Redesigning a minibinder against a Balneolaceae tetratricopeptide repeat protein

The target was a tetratricopeptide repeat-containing protein from Balneolaceae.

Target sequence: MSSRISTLAQKVKDHPDDSFYKFALALEMLKIGETSKARVLFEAIRNSDPDYVGVYYHLAKLYEGLDENKKALDTYKEGIKVAEAQNDNHTKSELSGALLNLEIEMDEQS

Starting binder sequence: SLVEEFERALRENLPEAAEILRRLFENGDPSREEFREAEDALLNVPIDEDNEEDLEALDELYDFAAEARRRLARQ

In silico complex, binder last:
Amino acid sequence: MSSRISTLAQKVKDHPDDSFYKFALALEMLKIGETSKARVLFEAIRNSDPDYVGVYYHLAKLYEGLDENKKALDTYKEGIKVAEAQNDNHTKSELSGALLNLEIEMDEQS
Amino acid sequence: SLVEEFERALRENLPEAAEILRRLFENGDPSREEFREAEDALLNVPIDEDNEEDLEALDELYDFAAEARRRLARQ
Repeated sequence: MSSRISTLAQKVKDHPDDSFYKFALALEMLKIGETSKARVLFEAIRNSDPDYVGVYYHLAKLYEGLDENKKALDTYKEGIKVAEAQNDNHTKSELSGALLNLEIEMDEQS
Repeated sequence: SLVEEFERALRENLPEAAEILRRLFENGDPSREEFREAEDALLNVPIDEDNEEDLEALDELYDFAAEARRRLARQ
């Protein structure tokens, strides 16, 4: 286990109510191919801290990679609403672009 | 800018990057955009896992980033 991952895992244990540490750990899990662990962490954030706007892009991309496109669509749409409520135009734009791309892909597959 | 200084320090001297982030946070609230850029740089920086000073700085950097995110969520 890398020192970076060990540090973040300990921070998650010590600060279970702080979504940042789970978010950072989930990204490290993706980098090493531990998609199931990343999913658990992202879903924990979405469930306990739905205003943590950073989670929506990564969770939706994860669902796309698992071919769970309905969940990906719903996750993008939820993130857009949260970003709007926070006046986060950059995140809203990023999520909107990703949503559109997924919709195009789904139409091309049908 | 202070974000550009932070990004350079992340690549060259992690203890300095921790100091810059602490000052950015303590001297005023960074804009949401400034924080997002700094956070992205932190989360993607390569780390020398054999360098104890770098690991200690990383630990501090994560704590500052977590606090900054909490402050932005209250706005």

All structures and binding effects here were predicted by a model, and experiments might show otherwise.

The first candidate was L42Y+L43Y+L55T. In binder helix 3, both leucines made backbone hydrogen bonds to target R4, and L43 also bonded to K31 and lay against F23 and A24. L55, in helix 4, touched target S3. What these swaps produced was far weaker predicted binding than the starting design, which remained the reference. The model could not place the binder reliably, leaving no contacts to interpret.

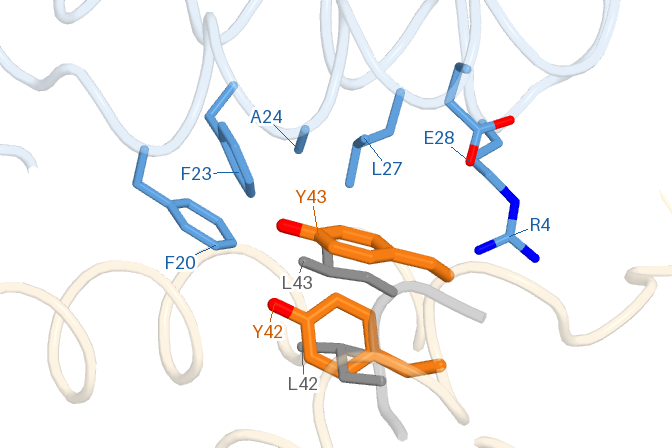
Binder swaps L43Y and L42Y, with old side chains gray and new ones orange, beside target R4, F20, F23, A24 and L27 in blue. In every panel, a dashed line is a polar contact in that particular model; the text counts only contacts that most of the models share.

E19S changed a helix 2 residue with no lasting target contact. With serine swapped in, the binder was predicted to bind much like the reference. Serine made no steady contact either, presumably being too far from the interface, and was not kept.

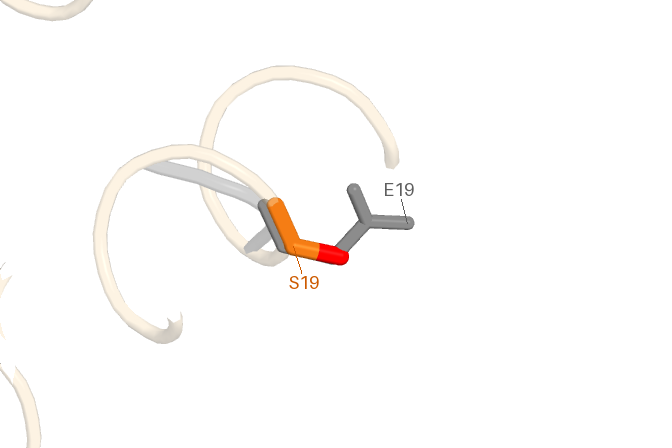
Binder swap E19S, with no target residue near enough to draw.

Next came F35Y+I47V+R69Y. F35 in helix 3 had no steady partner, loop residue I47 leaned on target R4, and R69 in helix 4 met target Y52. By the model's reckoning, this was a stronger binder, and it became the reference. Y69 kept the Y52 contact while packing against and hydrogen-bonding to target D49, whereas Y35 and V47 only grazed the target. Binder E39 gained contact with target F23 and a hydrogen bond to Y52, and binder R32 shifted from target D88 to Q86. A ring with a hydroxyl plausibly suited the aromatic and acidic patch facing position 69, though no swap could be credited alone.

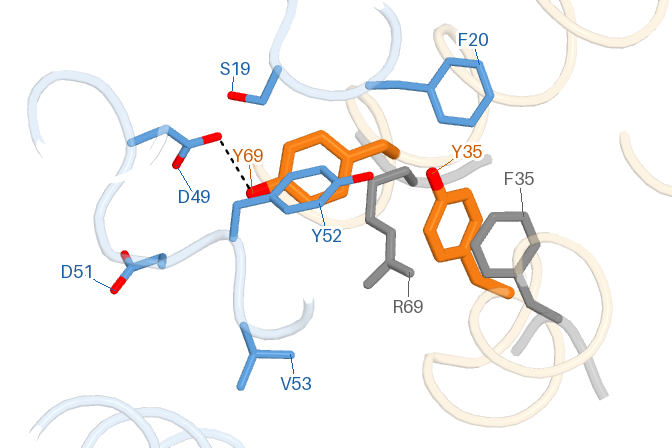
Binder swaps R69Y and F35Y near target F20, D49 and Y52.

V47I+Y69R undid two of those swaps, where V47 had brushed target R4 and Y69 had engaged target D49 and Y52. What the reversal produced was weaker modelled binding. I47 settled back against R4, but the D49 contacts vanished, as did binder E39's new ones. F35Y alone therefore seemed insufficient for the full gain, and V47, Y69 or both contributed.

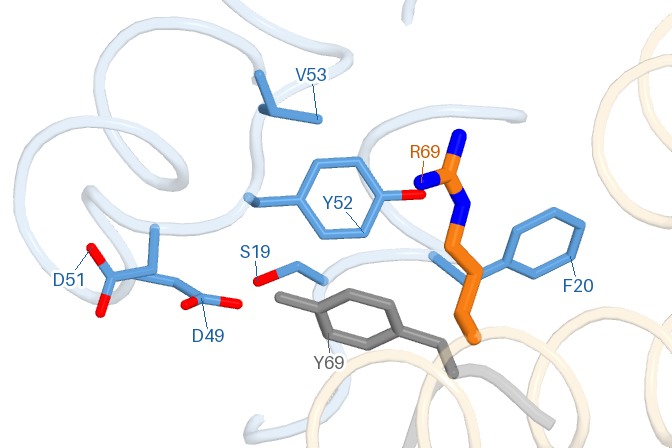
Binder swap Y69R near target D49, D51 and Y52.

R32Y replaced the helix 3 arginine resting on target Q86. With tyrosine there, the design ended up a far weaker predicted binder. Y32 hydrogen-bonded to target Q86 and D88, so the contacts did not explain the drop. Losing a positive charge near an acidic loop may have mattered.

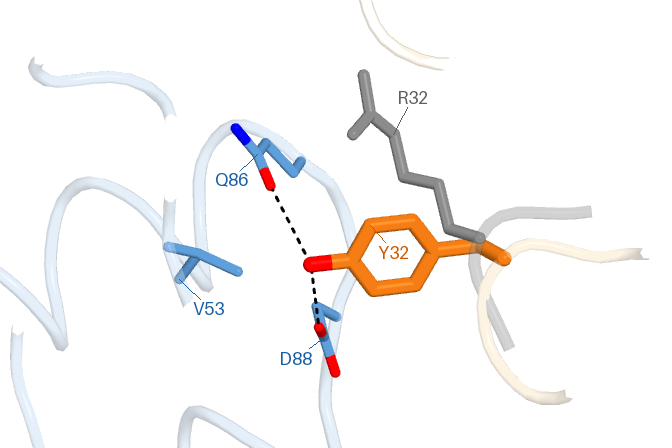
Binder swap R32Y near target V53, Q86 and D88.

R32T+Y62I changed that same arginine along with Y62 in helix 4, which hydrogen-bonded to target R4 and nestled among T7, L8, K11 and F20. The model reckoned this candidate far weaker than the reference. It found no dependable binding arrangement. Isoleucine lacks tyrosine's reach and hydroxyl, a plausible cost, but the lost arginine could also have been responsible.

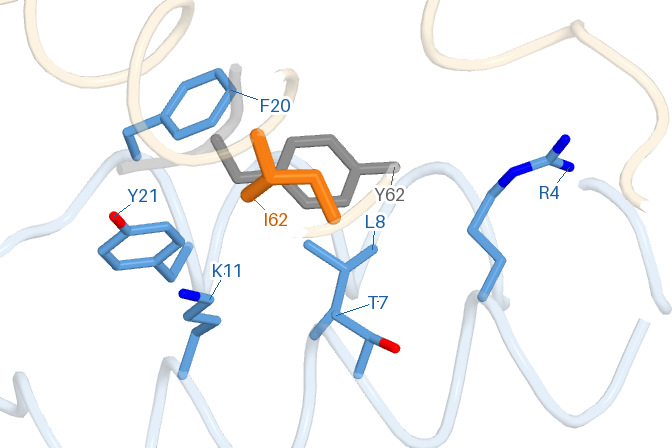
Binder swap Y62I among target R4, T7, L8, K11 and F20.

E39L+E49N replaced two glutamates. E39 in helix 3 touched target F20 and F23 and bonded to Y52, while loop residue E49 lay against target S2 and S3 and bonded to the backbone of S3 and R4. What the pair produced was much weaker predicted binding. L39 held no steady contact, N49 only skimmed S3, and binder Y69 lost its bond to target D49. Long side chains that accept hydrogen bonds probably suited one or both sites.

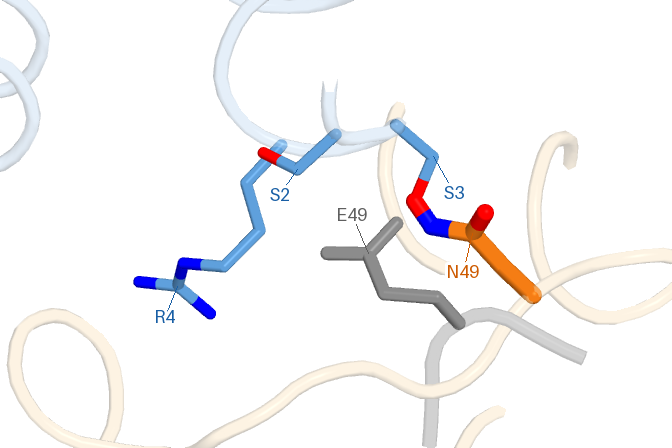
Binder swap E49N near target S2, S3 and R4.

L43Y was then tried alone. The leucine sat against target F20, F23, A24 and L27, with a backbone hydrogen bond to K31. Swapping in tyrosine left a far weaker binder in the prediction. Y43 kept all the same partners, so contacts gave no explanation. I suspect this hydrophobic patch accommodated a larger, more polar side chain poorly.

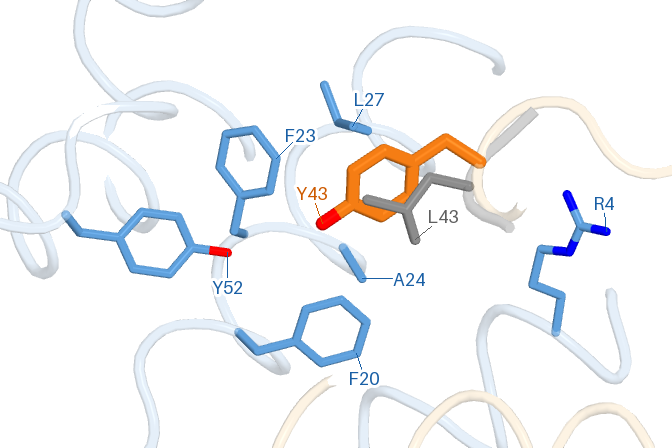
Binder swap L43Y against target F20, F23, A24 and L27.

Y62W enlarged the ring that bonded to target R4 and contacted T7, L8, K11 and F20. By the model's reckoning, the variant bound far more weakly than the reference. No trustworthy complex emerged. Being aromatic was apparently not enough, and tyrosine's size, its hydroxyl or both seemed to matter.

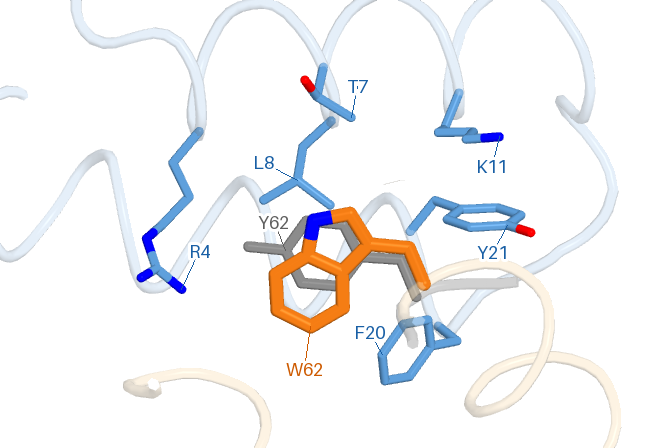
Binder swap Y62W among target R4, T7, L8, K11 and F20.

R36V+L58H altered a helix 3 arginine lying against target H90 and a helix 4 leucine lying against target R4. What came of it was weaker computed binding. V36 made only glancing contact with target V53, D88 and T91. H58 still met R4, but the backbone bonds from binder L43 to target K31 and from binder V45 to target R4 disappeared. Either valine's short reach or a disturbance around R4 could have been the cause.

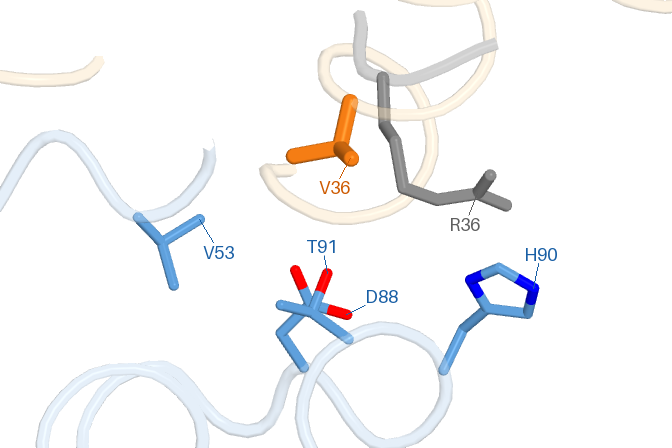
Binder swap R36V near target V53, D88, H90 and T91.

E49P replaced the loop glutamate that touched target S2 and bonded to the backbone of S3 and R4. With proline swapped in, the binder ended up weaker in the model. P49 merely brushed target M1, and binder L55 lost touch with target S3. The carboxylate had probably capped exposed backbone amides at the start of the target helix, which proline cannot do.

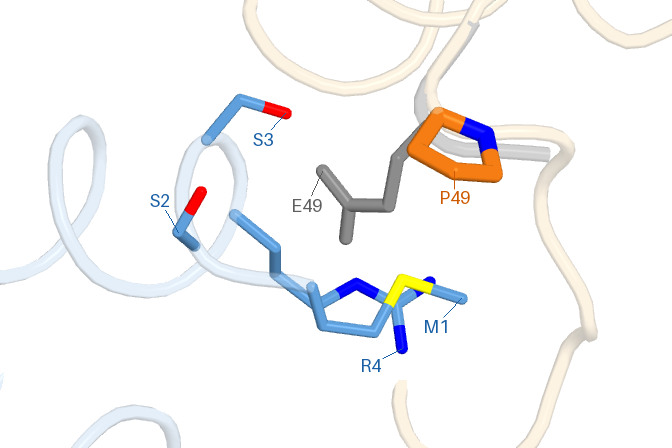
Binder swap E49P near target M1, S2, S3 and R4.

L43M+D59H+Y62I changed the leucine on the hydrophobic patch around target F23, the helix 4 aspartate salt-bridged to target K11, and the tyrosine bonded to target R4. The model judged this a far weaker binder than the reference. Its position on the target was uncertain. Y62I had now appeared in two such candidates, which made it suspect, but it was never tested alone.

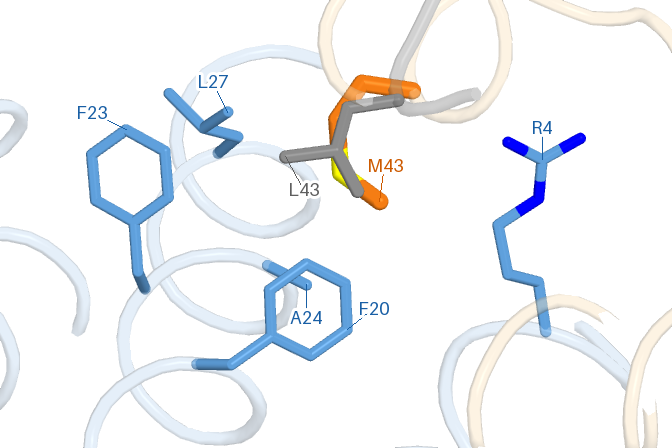
Binder swap L43M against target F20, F23, A24 and L27.

L42F changed a helix 3 residue whose contact was a backbone hydrogen bond to target R4. What phenylalanine produced was far weaker predicted binding. That bond was gone, and F42 scarcely reached target F20. Binder E39 and Y69 also lost their packing against target F23 and D49, respectively. The bulkier ring may have shifted how the helix sat, so even a backbone contact could depend on the side chain.

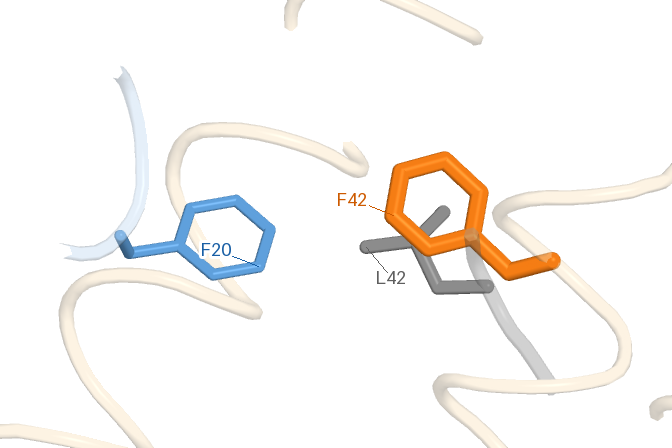
Binder swap L42F near target F20.

P46S+A66L involved a loop proline that grazed target R4 and a helix 4 alanine tucked against target F20 and Y21. With both swapped in, predicted binding ended up far weaker. The model settled on no reliable complex. Leucine may have been too large beside those rings, or losing proline may have loosened the loop.

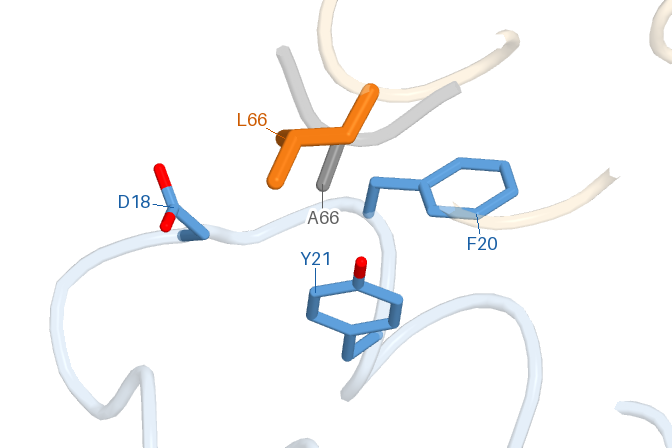
Binder swap A66L near target D18, F20 and Y21.

V45A+L55M+A66K changed the same alanine, together with loop residue V45, whose backbone bonded to target R4, and L55, which touched target S3. By the model's estimate, this candidate was far weaker than the reference. A45 and M55 preserved those contacts and K66 added target D18, but binder Y69 no longer packed against target D49. Crowding at position 66 would fit both this result and the previous one, without being proven by either.

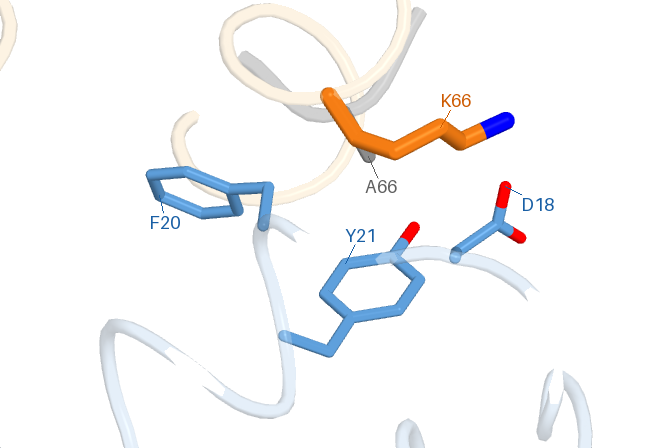
Binder swap A66K near target D18, F20 and Y21.

V3I+L55M paired a helix 1 valine lacking steady target contact with the leucine against target S3. What these swaps produced was tighter predicted binding, and both entered the reference. Binder I3 made no steady contact, M55 still met target S3, and binder E49 gained packing against target R4. Flexible methionine may have fitted this edge better, though an effect of I3 within the binder was also possible. The previous candidate's loss now seemed more likely due to V45A or A66K.

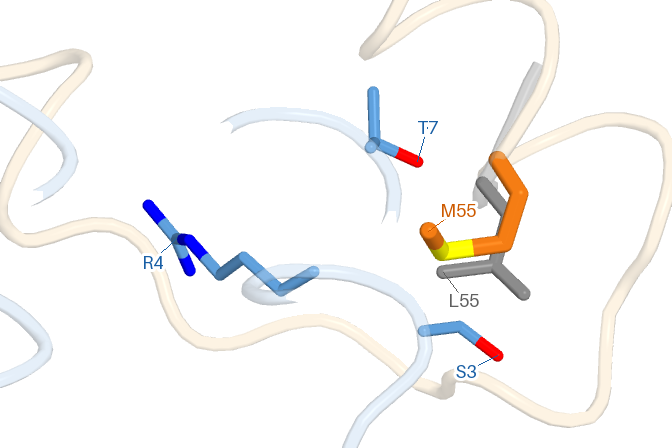
Binder swap L55M near target S3, R4 and T7.

A65M lengthened a helix 4 residue that touched target F20. With methionine swapped in, the design ended up a stronger predicted binder and became the reference. M65 still contacted F20, while target Y52 gained a hydrogen bond from binder Y35 and packing from binder E39. The longer nonpolar side chain probably filled spare room beside F20 and helped the neighbouring contacts settle.

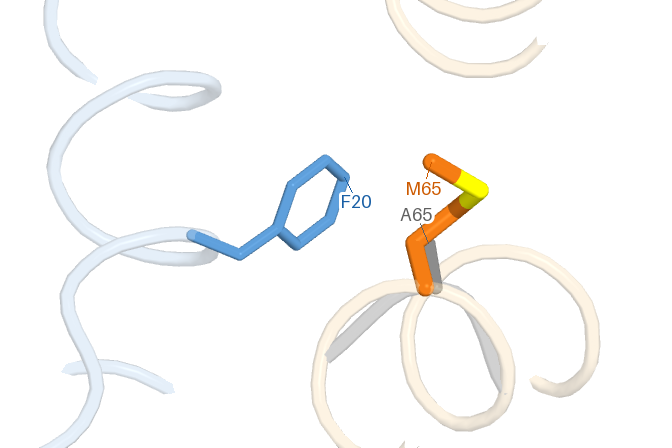
Binder swap A65M beside target F20.

R32Y was tried again on this reference, where the arginine still rested on target Q86. By the model's reckoning, the variant was a weaker binder. Y32 kept the Q86 contact, but binder R36 lost the salt bridge it had by then formed with target D88, and binder E33 came close to that aspartate. Repulsion between the two acids would fit the earlier suggestion that this loop preferred positive neighbours.

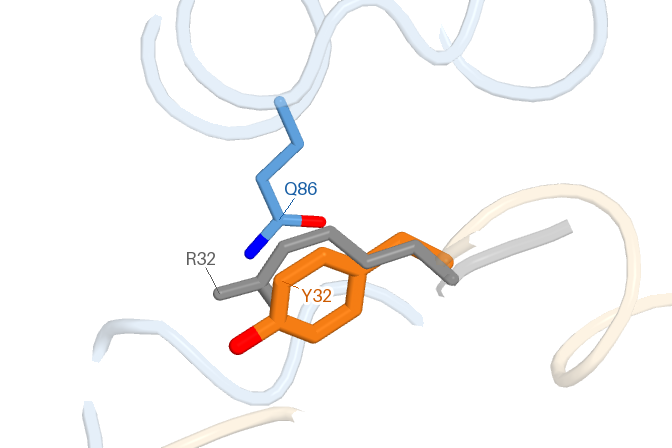
Binder swap R32Y beside target Q86.

The best design overall carried V3I+F35Y+I47V+L55M+A65M+R69Y. It was predicted to bind far better than the start, with a confidently modelled interface.

Final binder sequence: SLIEEFERALRENLPEAAEILRRLFENGDPSREEYREAEDALLNVPVDEDNEEDMEALDELYDFMAEAYRRLARQ

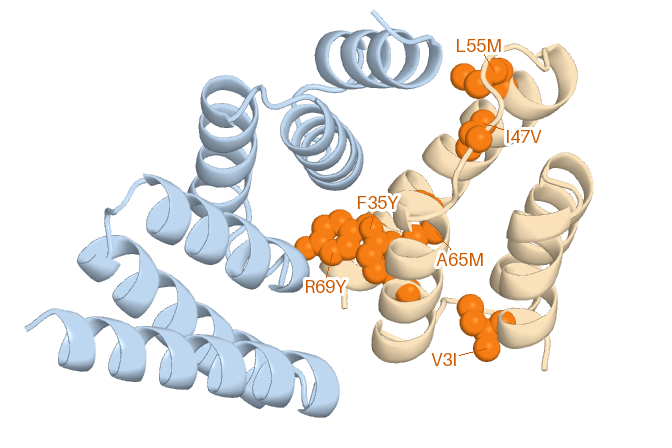
The final complex, with the target pale blue, the binder pale orange and side chains that differ from the start as orange spheres.

The predictions favored a binder that used helices 3 and 4 to cover the hydrophobic surface around target F20 with closely sized side chains: leucine at 43, tyrosine at 62, methionine at 65 and probably a small alanine at 66. Target R4 was held by binder Y62 and by backbone bonds from L42 and V45, with M55 and L58 alongside.

Around that core, they favored hydrogen-bonding groups and complementary charges. Binder Y35, E39 and Y69 surrounded target Y52, with Y69 also reaching target D49, while binder E49 met the helix start at target S3. Binder D59 and D63 paired with target K11, binder R70 with target D18, and binder R32 and R36 with target Q86 and D88, although most of these were not tested singly.

The clearest things to avoid, according to the model, were aromatic rings at binder positions 42 and 43, tryptophan at 62, proline at 49 and tyrosine in place of R32. Combined swaps also argued, less directly, against bulk at 66, isoleucine at 62 and leucine at 39.